User: The target is a DsrE/DsrF-like family protein from Alphaproteobacteria.

Target sequence: MDVLLHITSPDAARIGASLGRALSEQGASWGCFLTNDGVKALVDPAFAVASKNAARVAVCEHSWDLHMAGLDCPVERGSQTVNSALMAEAGRVISL

Starting nanobody, numbered sequentially: QVQLQESGGGLVQAGGSLRLSCAASGNTSNIFTPGWYRQAPGKEREFVASILGDRVTLYADSVKGRFTISRDNAKNTVYLQMNSLKPEDTAVYYCAVLVLRGGSIRNSYLYWGQGTQVTVSS

In silico complex, binder last:
């Protein structure tokens, strides 16, 4: 994949949505890994819809369980192995 | 297949309060995150608040501490309690819901209500 968006804060939801849309429009392959409080970005409906076109969207499973306990997760739940694999595969990592 | 009906808008003095409601009908079993957006004249539509389940909330910085989102799942209704209203809160407020088919973001759709006008006078 060309770009991985690494989201650590819910404040990044709108910027992440805009950047993801732009990457998709340019034909770039992008993914998103949400960690810490950043898992709450999926509560923003516009971000959630924008992430529909990403090649891969995963949350840190530990962060999801901490912040979102008991709620169904609409994306892949990833361990440290998933995060490492995504970072190794990406041509560029952008932290938001 | 989801219809949204906003209510509770109106004219209010600065410092006052309003409570908006959004009732969802139709195929409501797959609603993931209801939320509120607003659009003032000449501005882009902006995020106000959203809720996942009945407890995980997200707010725009401009409304934190003044607005509270909540929901009643039995009535398929989401609420926005707006306190300490300011003239800059004047906008059309839109209810929006994200629907997940099959529990996955890959099969998600965003539905909008028609909007309700909120006017805050000084």
């Amino acid at each position: 994949m060309d770009v991985l968006l690494h989201i650590t804060s819910p404040d990044a939801a709108r910027i992440g949505a805009s950047l993801g849309r732009a990457l998709s429009e340019q034909g770039a392959s992008w993914g998103c890994f949400l960690t810490n409080d950043g898992v709450k970005a999926l509560v923003d409906p516009a971000f959630a819809v924008a992430s529909k076109n990403a090649a891969r969207v995963a949350v840190c499973e530990h962060s999801w369980d901490l912040h979102m306990a008991g709620l169904d997760c609409p994306v892949e739940r990833g361990s440290q192995t998933v995060n490492s694999a995504l970072m190794a595969e990406a041509g560029r990592v952008i932290s938001l | 297949q989801v219809q949204l009906q906003e209510s509770g808008g109106g004219l209010v003095q600065a410092g006052g309060s309003l409570r908006l409601s959004c009732a969802a009908s139709g195929n409501t079993s797959n609603i993931f995150t209801p939320g509120w957006y607003r659009q003032a004249p000449g501005k882009e539509r902006e995020f106000v608040a959203s809720i996942l389940g009945d407890r995980v909330t997200l707010y725009a910085d401009s409304v934190k501490g003044r607005f509270t989102i909540s929901r009643d799942n039995a009535k398929n209704t989401v609420y926005l309690q707006m306190n300490s209203l300011k003239p800059e809160d004047t906008a059309v407020y839109y209810c929006a819901v994200l629907v997940l088919r099959g529990g996955s973001i890959r099969n998600s759709y965003l539905y909008w209500g028609q909007g309700t006008q909120v006017t805050v006078s000084s």

All structures and binding effects discussed here are predicted, not measured.

The first mutant is p.Asp54Asn/p.Arg106His. The binder's Asp54 has no steady contact, while Arg106 in CDR3 hydrogen-bonds to the target backbone at Lys52, Ala54 and Ala55. How does it fare?

Expert: It scores above the starting nanobody and becomes the working design. Asn54 has no steady partner either, and His106 keeps only the bond to target Lys52. Elsewhere, binder Thr33 gains a hydrogen bond to the target's Val43 backbone and contact with Pro45, which may outweigh the losses.

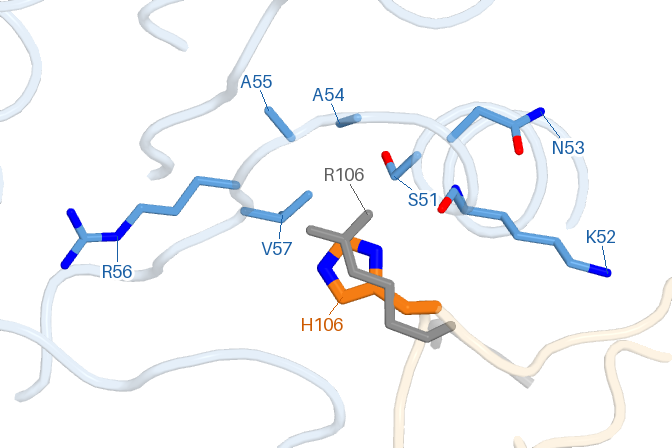
The p.Arg106His mutation near target Lys52, Ala54 and Ala55, with the old side chain gray, the new one orange and target residues blue. Each close-up shows one of several predicted models, with close polar atoms joined by dashes; a bond that most other predictions lack is treated as absent in the text.

User: What about p.Ile51Phe/p.Gly53Ala/p.Leu100Pro? In CDR2, Ile51 grazes target Val43 and Gly53 grazes Leu71; CDR3's Leu100 rests on target Pro74.

Expert: This scores far below the working design, with no reliable binding pose. Alanine and proline both restrict backbone shape and could distort the loops, but the three effects cannot be separated.

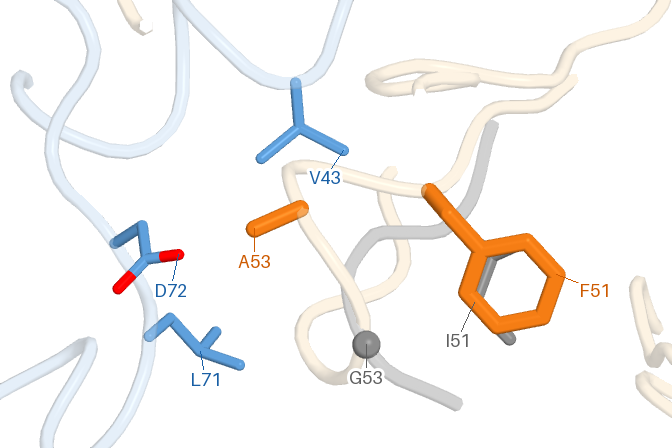
The p.Ile51Phe/p.Gly53Ala mutations overlaid on the earlier pose, beside target Val43, Leu71 and Asp72.

User: Next is p.Thr33Arg/p.Leu52Phe. Thr33 in CDR1 bonds to the target's Val43 backbone and touches Val43 and Pro45. Leu52 in CDR2 lies against target Val43 and Leu71.

Expert: The pair scores far below the working design. Arg33 abandons its old partners for the target's Leu42 backbone and Pro74, while Phe52 adds target Trp64 and Met68. Two bulky residues probably disturb the close fit around Val43.

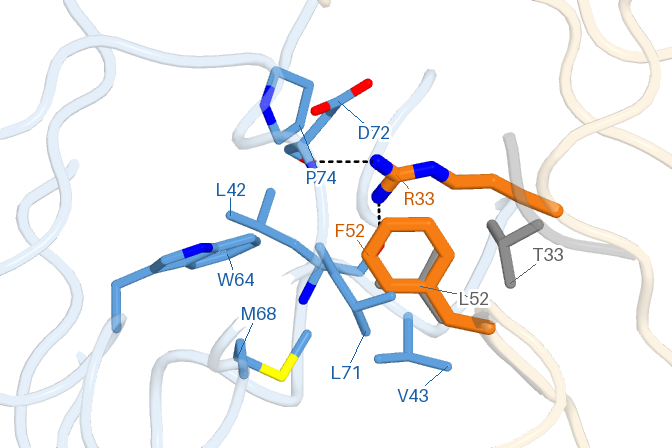
The p.Thr33Arg/p.Leu52Phe mutations among target Leu42, Val43, Trp64, Met68 and Pro74.

User: And p.Gly35Trp/p.Arg55Val/p.Ile105Pro? Gly35 brushes target Pro45, and Arg55 bonds to the target's Ala69 backbone. Ile105 in CDR3 contacts target Ala48 and Val75 and shares a backbone hydrogen bond with Pro74.

Expert: It scores far below the working design and yields no dependable pose. Proline lacks the amide hydrogen needed to donate a backbone bond, and tryptophan may not fit in glycine's space. Either could be responsible.

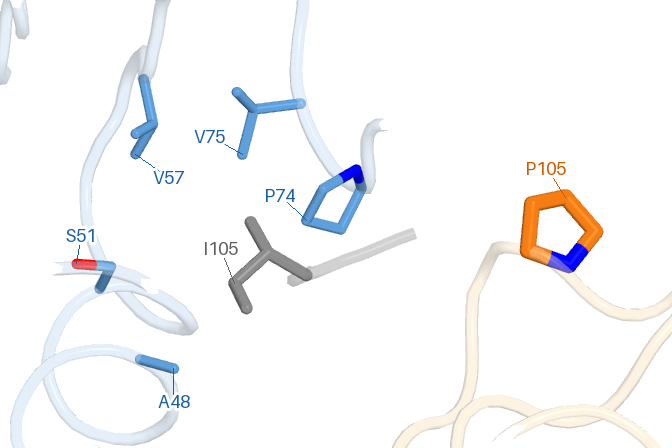
The p.Ile105Pro mutation overlaid on the earlier pose, near target Ala48, Pro74 and Val75.

User: How does p.Leu52Val/p.Ile105Phe compare? Leu52 covers target Val43 and Leu71, and Ile105 sits by target Ala48, Pro74 and Val75.

Expert: The mutant scores far below the working design. Val52 keeps its partners and Phe105 even adds target Leu42, but binder Tyr37 and Ser50 lose packing against target Ala46 and Pro45, respectively. The ring may wedge the surfaces apart.

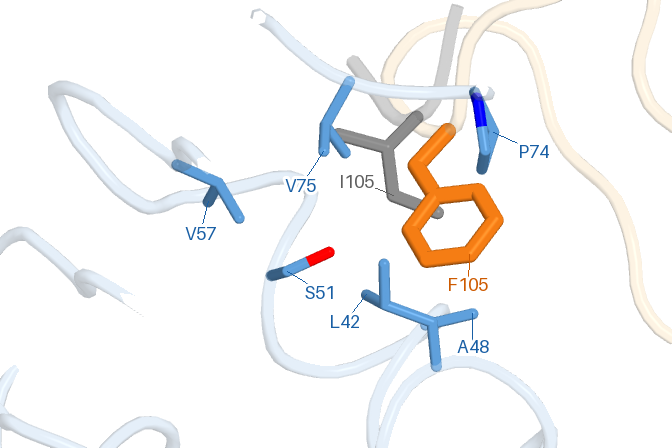
The p.Ile105Phe mutation among target Leu42, Ala48, Pro74 and Val75.

User: Consider p.Ser50Asn/p.Ser104Thr/p.Ile105Asn. Ser50 in CDR2 bonds to the target's Val43 backbone and touches Val43 and Pro45. Ser104 skims target Pro74, with Ile105 against Ala48 and Val75.

Expert: That scores far below the working design, without a trustworthy pose. Asn105 would put a polar amide into a nonpolar patch, and Asn50 may be too large for serine's place.

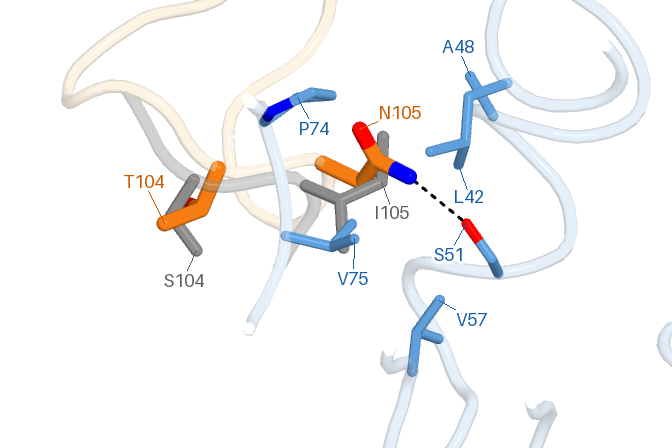
The p.Ser104Thr/p.Ile105Asn mutations near target Ala48, Pro74 and Val75.

User: What happens with p.Leu98Val/p.Val99Thr in CDR3? Leu98 touches target Pro45 and Val49; Val99 has no steady contact.

Expert: It scores above the working design and replaces it. Val98 contacts target Pro45 and Ala48, while Thr99 remains unengaged. Binder Leu58 gains target Val43, Ile105 now packs against Pro74, and His106 bonds to the target's Ala54 backbone. The shorter Val98 may let the surfaces settle closer, though Thr99 could contribute.

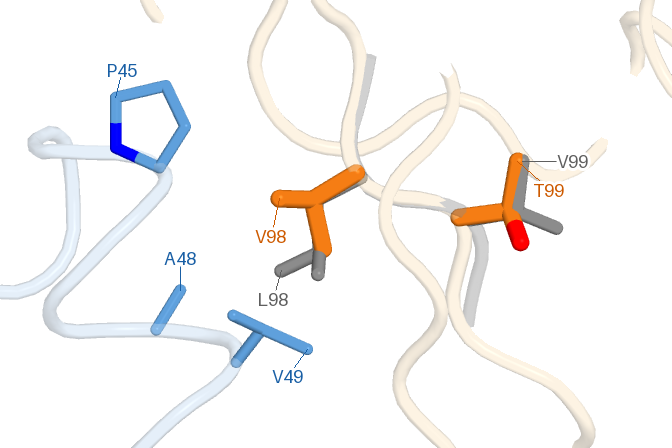
The p.Leu98Val/p.Val99Thr mutations near target Pro45, Ala48 and Val49.

User: Then comes p.Thr33Ser/p.Ser104Asn. Thr33 now simply rests on target Val43, and Ser104 brushes Pro74.

Expert: It scores about level with the working design, which stays. Ser33 touches target Val43 and bonds to its backbone, while Asn104 remains peripheral. Threonine's methyl group seems dispensable.

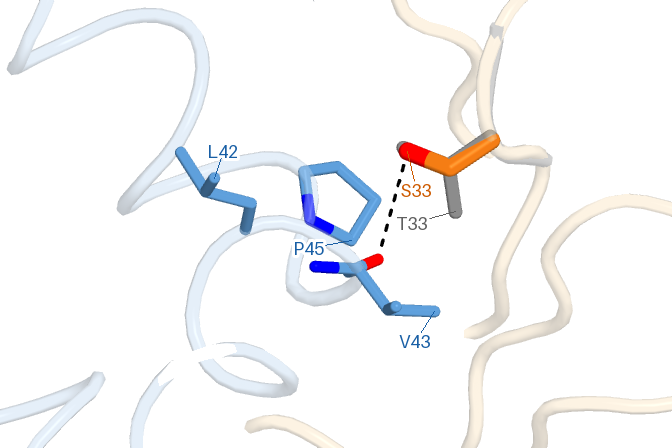
The p.Thr33Ser mutation beside target Leu42, Val43 and Pro45.

User: What of p.Val98Tyr/p.Tyr109Trp? Val98 meets target Pro45 and Ala48, and Tyr109, also in CDR3, leans on target Lys52.

Expert: This one scores far below the working design. Tyr98 adds target Val49, but Trp109 only grazes Lys52. Binder Leu58 loses target Val43, and His106 loses its bond to target Ala54. The added bulk plausibly undoes the closer seating.

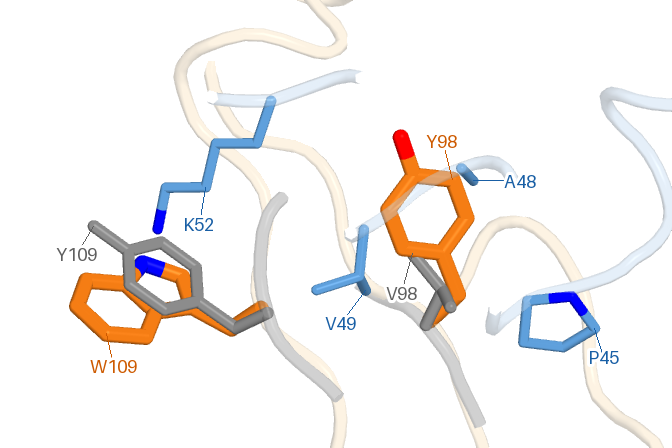
The p.Val98Tyr/p.Tyr109Trp mutations beside target Pro45, Ala48, Val49 and Lys52.

User: Next is p.Pro34Ala/p.Leu52Ala/p.Arg55Asp. Pro34 in CDR1 has no steady contact, Leu52 touches target Val43 and Leu71, and Arg55 bonds to the target's Ala69 backbone.

Expert: It scores above the working design, and all three mutations carry forward. Ala34 grazes target Pro45, Ala52 keeps only Val43, and Asp55 has no steady partner. Binder Phe32, however, gains target Leu42 and Leu71. Trimming residue 52 or removing the proline may give that ring room to settle.

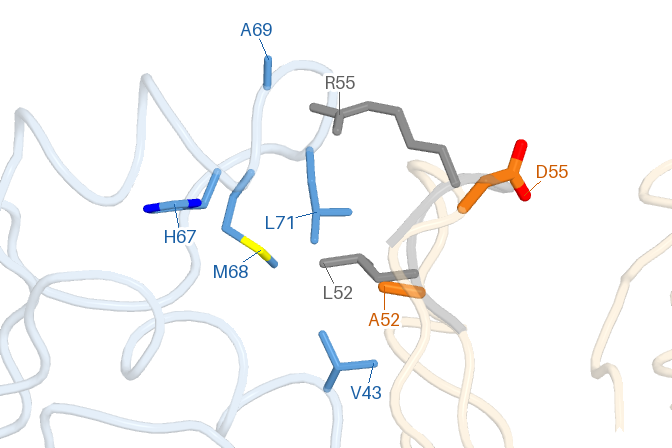
The p.Leu52Ala/p.Arg55Asp mutations near target Val43, Ala69 and Leu71.

User: How about p.Gly35Trp/p.Ser108Glu? Gly35 lightly touches target Pro45, and the backbone of CDR3's Ser108 hydrogen-bonds to target Lys52.

Expert: It scores far below the working design. The pose shifts: Trp35 reaches target Trp64, Leu71 and Pro74, and Glu108 forms a salt bridge with target Lys40. Binder Thr33 loses its packing, and Tyr37 its bond to target Asp44. Tryptophan probably cannot fit the original arrangement.

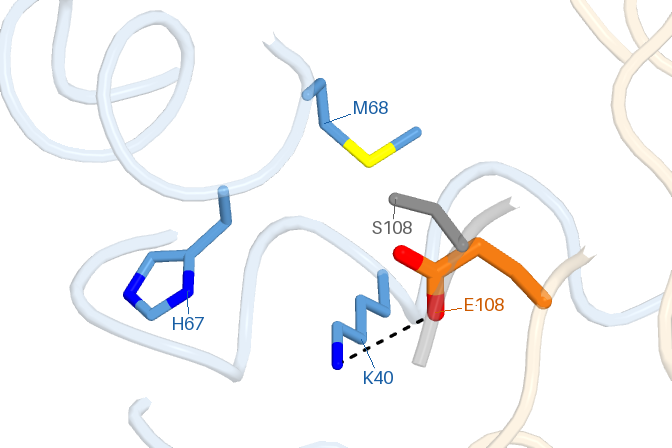
The p.Ser108Glu mutation near target Lys40, His67 and Met68, with the old binder overlaid on the new pose.

User: And p.Ser104Thr/p.Tyr109Asp? Ser104 skims target Pro74, while Tyr109 now only brushes Val49 and Lys52.

Expert: The mutant scores below the working design. Thr104 stays marginal, Asp109 has no steady contact, and binder Leu100 loses target Pro74. A change in CDR3's shape is possible, but the contacts offer no clear cause.

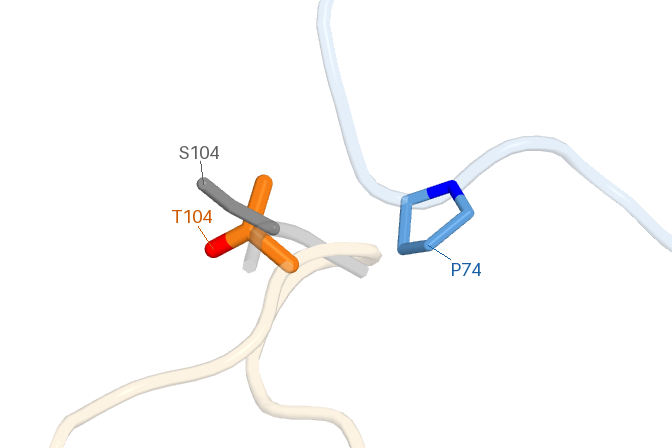
The p.Ser104Thr mutation beside target Pro74.

User: What does p.Phe32Trp/p.Thr33Val/p.Gly103Val do? Phe32 in CDR1 contacts target Leu42, Leu71 and Pro74. Thr33 bonds to the target's Val43 backbone and touches Val43 and Pro45; Gly103 grazes target Cys73 and Pro74.

Expert: It scores roughly even with the working design and is not kept. Trp32 adds target Trp64 and a bond to Leu42's backbone, and Val103 meets target Asp72. Val33 retains the packing without the hydrogen bond, and binder Tyr37 loses its bond to target Asp44. Gains and losses appear to cancel.

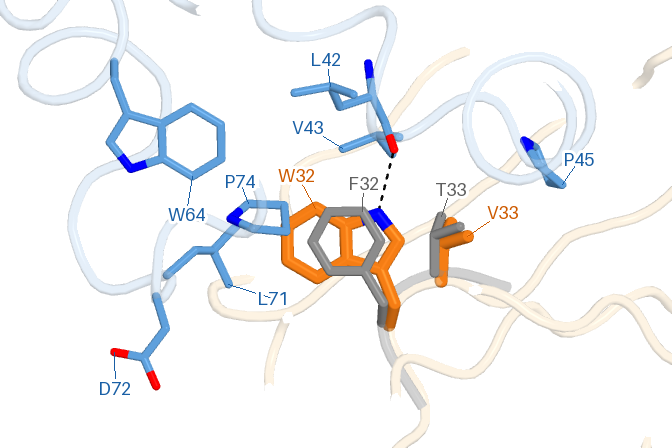
The p.Phe32Trp/p.Thr33Val mutations among target Leu42, Val43, Trp64, Leu71 and Pro74.

User: Take p.Phe32Arg/p.Leu58His/p.Ser104Trp. Phe32 lies on target Leu42, Leu71 and Pro74, CDR2's Leu58 spans target Pro10, Lys40, Val43 and Asp44, and Ser104 brushes Pro74.

Expert: This scores far below the working design, and no convincing pose emerges. Two well-packed hydrophobic residues become polar, a likely cost, although Trp104 may also interfere.

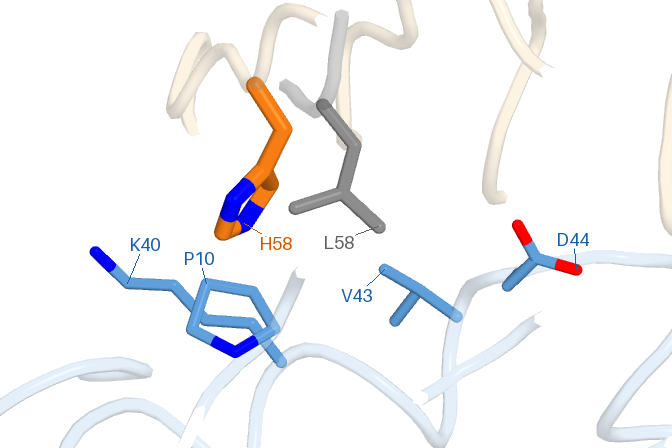
The p.Leu58His mutation near target Pro10, Lys40, Val43 and Asp44.

User: What about p.Ser50Arg/p.Gly53Ala/p.Leu110Phe? Ser50 bonds to the target's Val43 backbone, Gly53 skims target Leu71, and CDR3's Leu110 rests on target Val49.

Expert: It scores far below the working design, again lacking a reliable pose. Arginine probably overfills serine's place, as asparagine may have. Ala53 also appeared in an earlier mutant without a reliable pose, so it remains suspect.

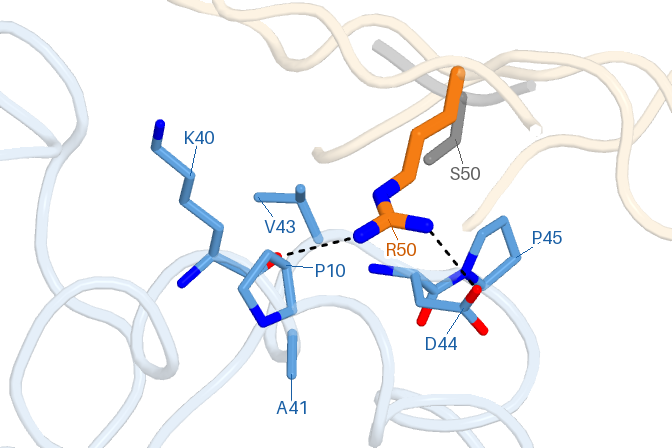
The p.Ser50Arg mutation near target Val43, Asp44 and Pro45.

User: How does p.Phe32Tyr/p.Leu110Met fare? Phe32 touches target Leu42, Leu71 and Pro74, and Leu110 touches Val49.

Expert: It scores on a par with the working design, which remains. Tyr32 gives up target Leu42, Met110 adds Pro45, and binder Tyr37 loses its bond to target Asp44. Both substitutions retain much of the original chemistry, which likely explains the tolerance.

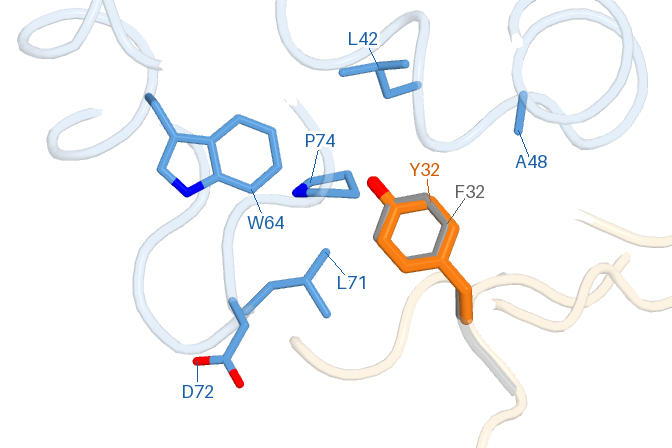
The p.Phe32Tyr mutation beside target Leu42, Leu71 and Pro74.

User: Next is p.Asn54Ile/p.Ala96Gln/p.Ile105Leu. Asn54 in CDR2 now bonds to the target backbone at Met68 and Ala69, and Ala96 grazes target Pro45. Ile105 nestles among target Leu42, Ala48, Ser51, Val57, Pro74 and Val75.

Expert: It scores below the working design. Gln96 packs against target Pro45, but Ile54, whose side chain cannot hydrogen-bond, loses steady contact. Leu105 no longer reaches target Leu42 or Val57. Both losses probably matter.

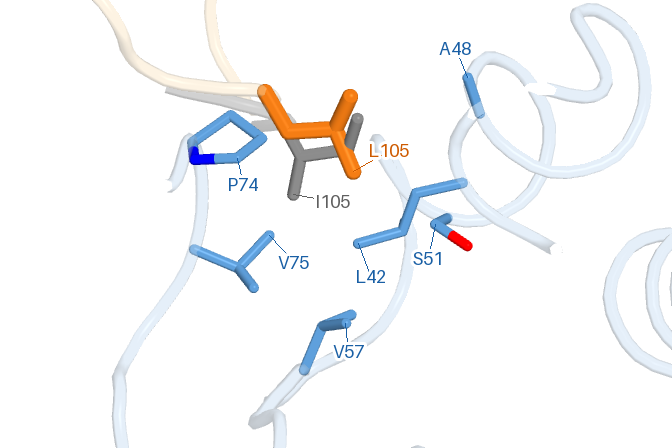
The p.Ile105Leu mutation among target Leu42, Ala48, Val57 and Pro74.

User: And p.Ile51Leu/p.Ile105Leu? Ile51 only brushes target Val43, while Ile105 fills that same pocket.

Expert: This also scores below the working design. Leu51 remains marginal, and Leu105 again misses target Leu42 and Val57 while keeping the Pro74 backbone bond. The repeated loss suggests that isoleucine's branching suits the pocket, though Leu105 never appears alone.

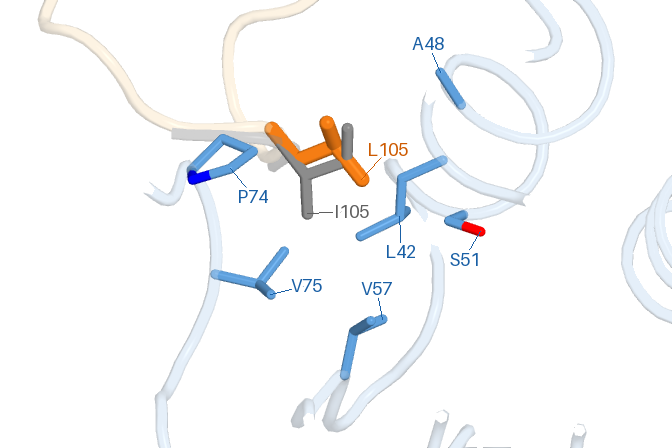
The p.Ile105Leu mutation near target Leu42, Ser51, Val57 and Val75.

User: What happens with p.Leu58Gly/p.Leu100Phe/p.Ser104Gly? Leu58 contacts target Pro10, Lys40, Val43 and Asp44. Leu100 rests on target Pro74, which Ser104 grazes.

Expert: It scores far below the working design. Phe100 and Gly104 keep their predecessors' contacts, but Gly58 has none that persist, and binder Ser50 loses its bond to target Val43. Removing leucine's side chain likely leaves a gap that loosens CDR2.

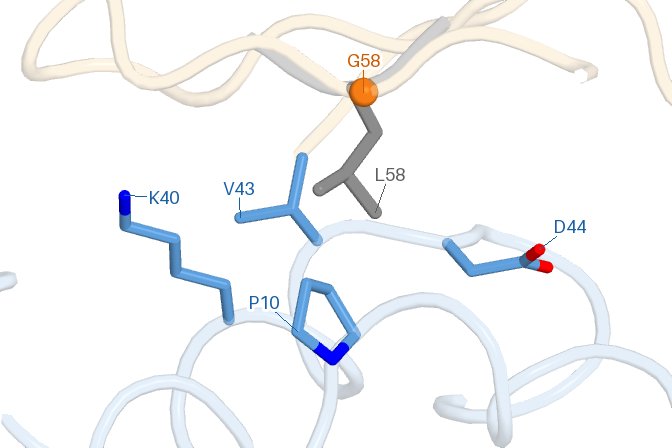
The p.Leu58Gly mutation beside target Pro10, Lys40, Val43 and Asp44.

User: Which design is best overall, and what does this target want from a binder?

Expert: The best is p.Pro34Ala/p.Leu52Ala/p.Asp54Asn/p.Arg55Asp/p.Leu98Val/p.Val99Thr/p.Arg106His. It scores far above the starting nanobody, with a confidently predicted interface.

Its sequence is: QVQLQESGGGLVQAGGSLRLSCAASGNTSNIFTAGWYRQAPGKEREFVASIAGNDVTLYADSVKGRFTISRDNAKNTVYLQMNSLKPEDTAVYYCAVVTLRGGSIHNSYLYWGQGTQVTVSS

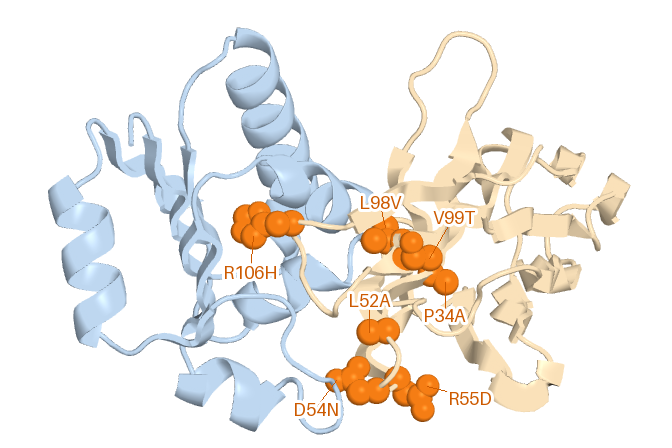
The final complex, with the target pale blue, the binder pale orange and side chains differing from the start as orange spheres.

The predictions favor closely fitted hydrophobic residues: isoleucine at binder position 105, in the pocket lined by target Leu42, Ala48, Val57 and Pro74; an aromatic ring at 32, against target Leu71 and Pro74; and leucine at 58, over target Pro10 and Val43. Around target Val43 and Pro45, they favor small side chains, namely binder Thr33 or Ser33, Gly35, Ser50, Ala52 and Val98.

The favored polar contacts mostly address the target's backbone, through binder Ser50, Asn54 and His106, while framework Tyr37 bonds to target Asp44 and Ala46.

Because mutations come in groups, individual preferences remain inferences. The predictions argue against bulk at binder positions 33, 35, 50 and 98, replacing Gly53 or Ile105, and losing hydrophobic side chains at 32 or 58. Extra contacts from a larger residue seem to help little when they cost the fit elsewhere.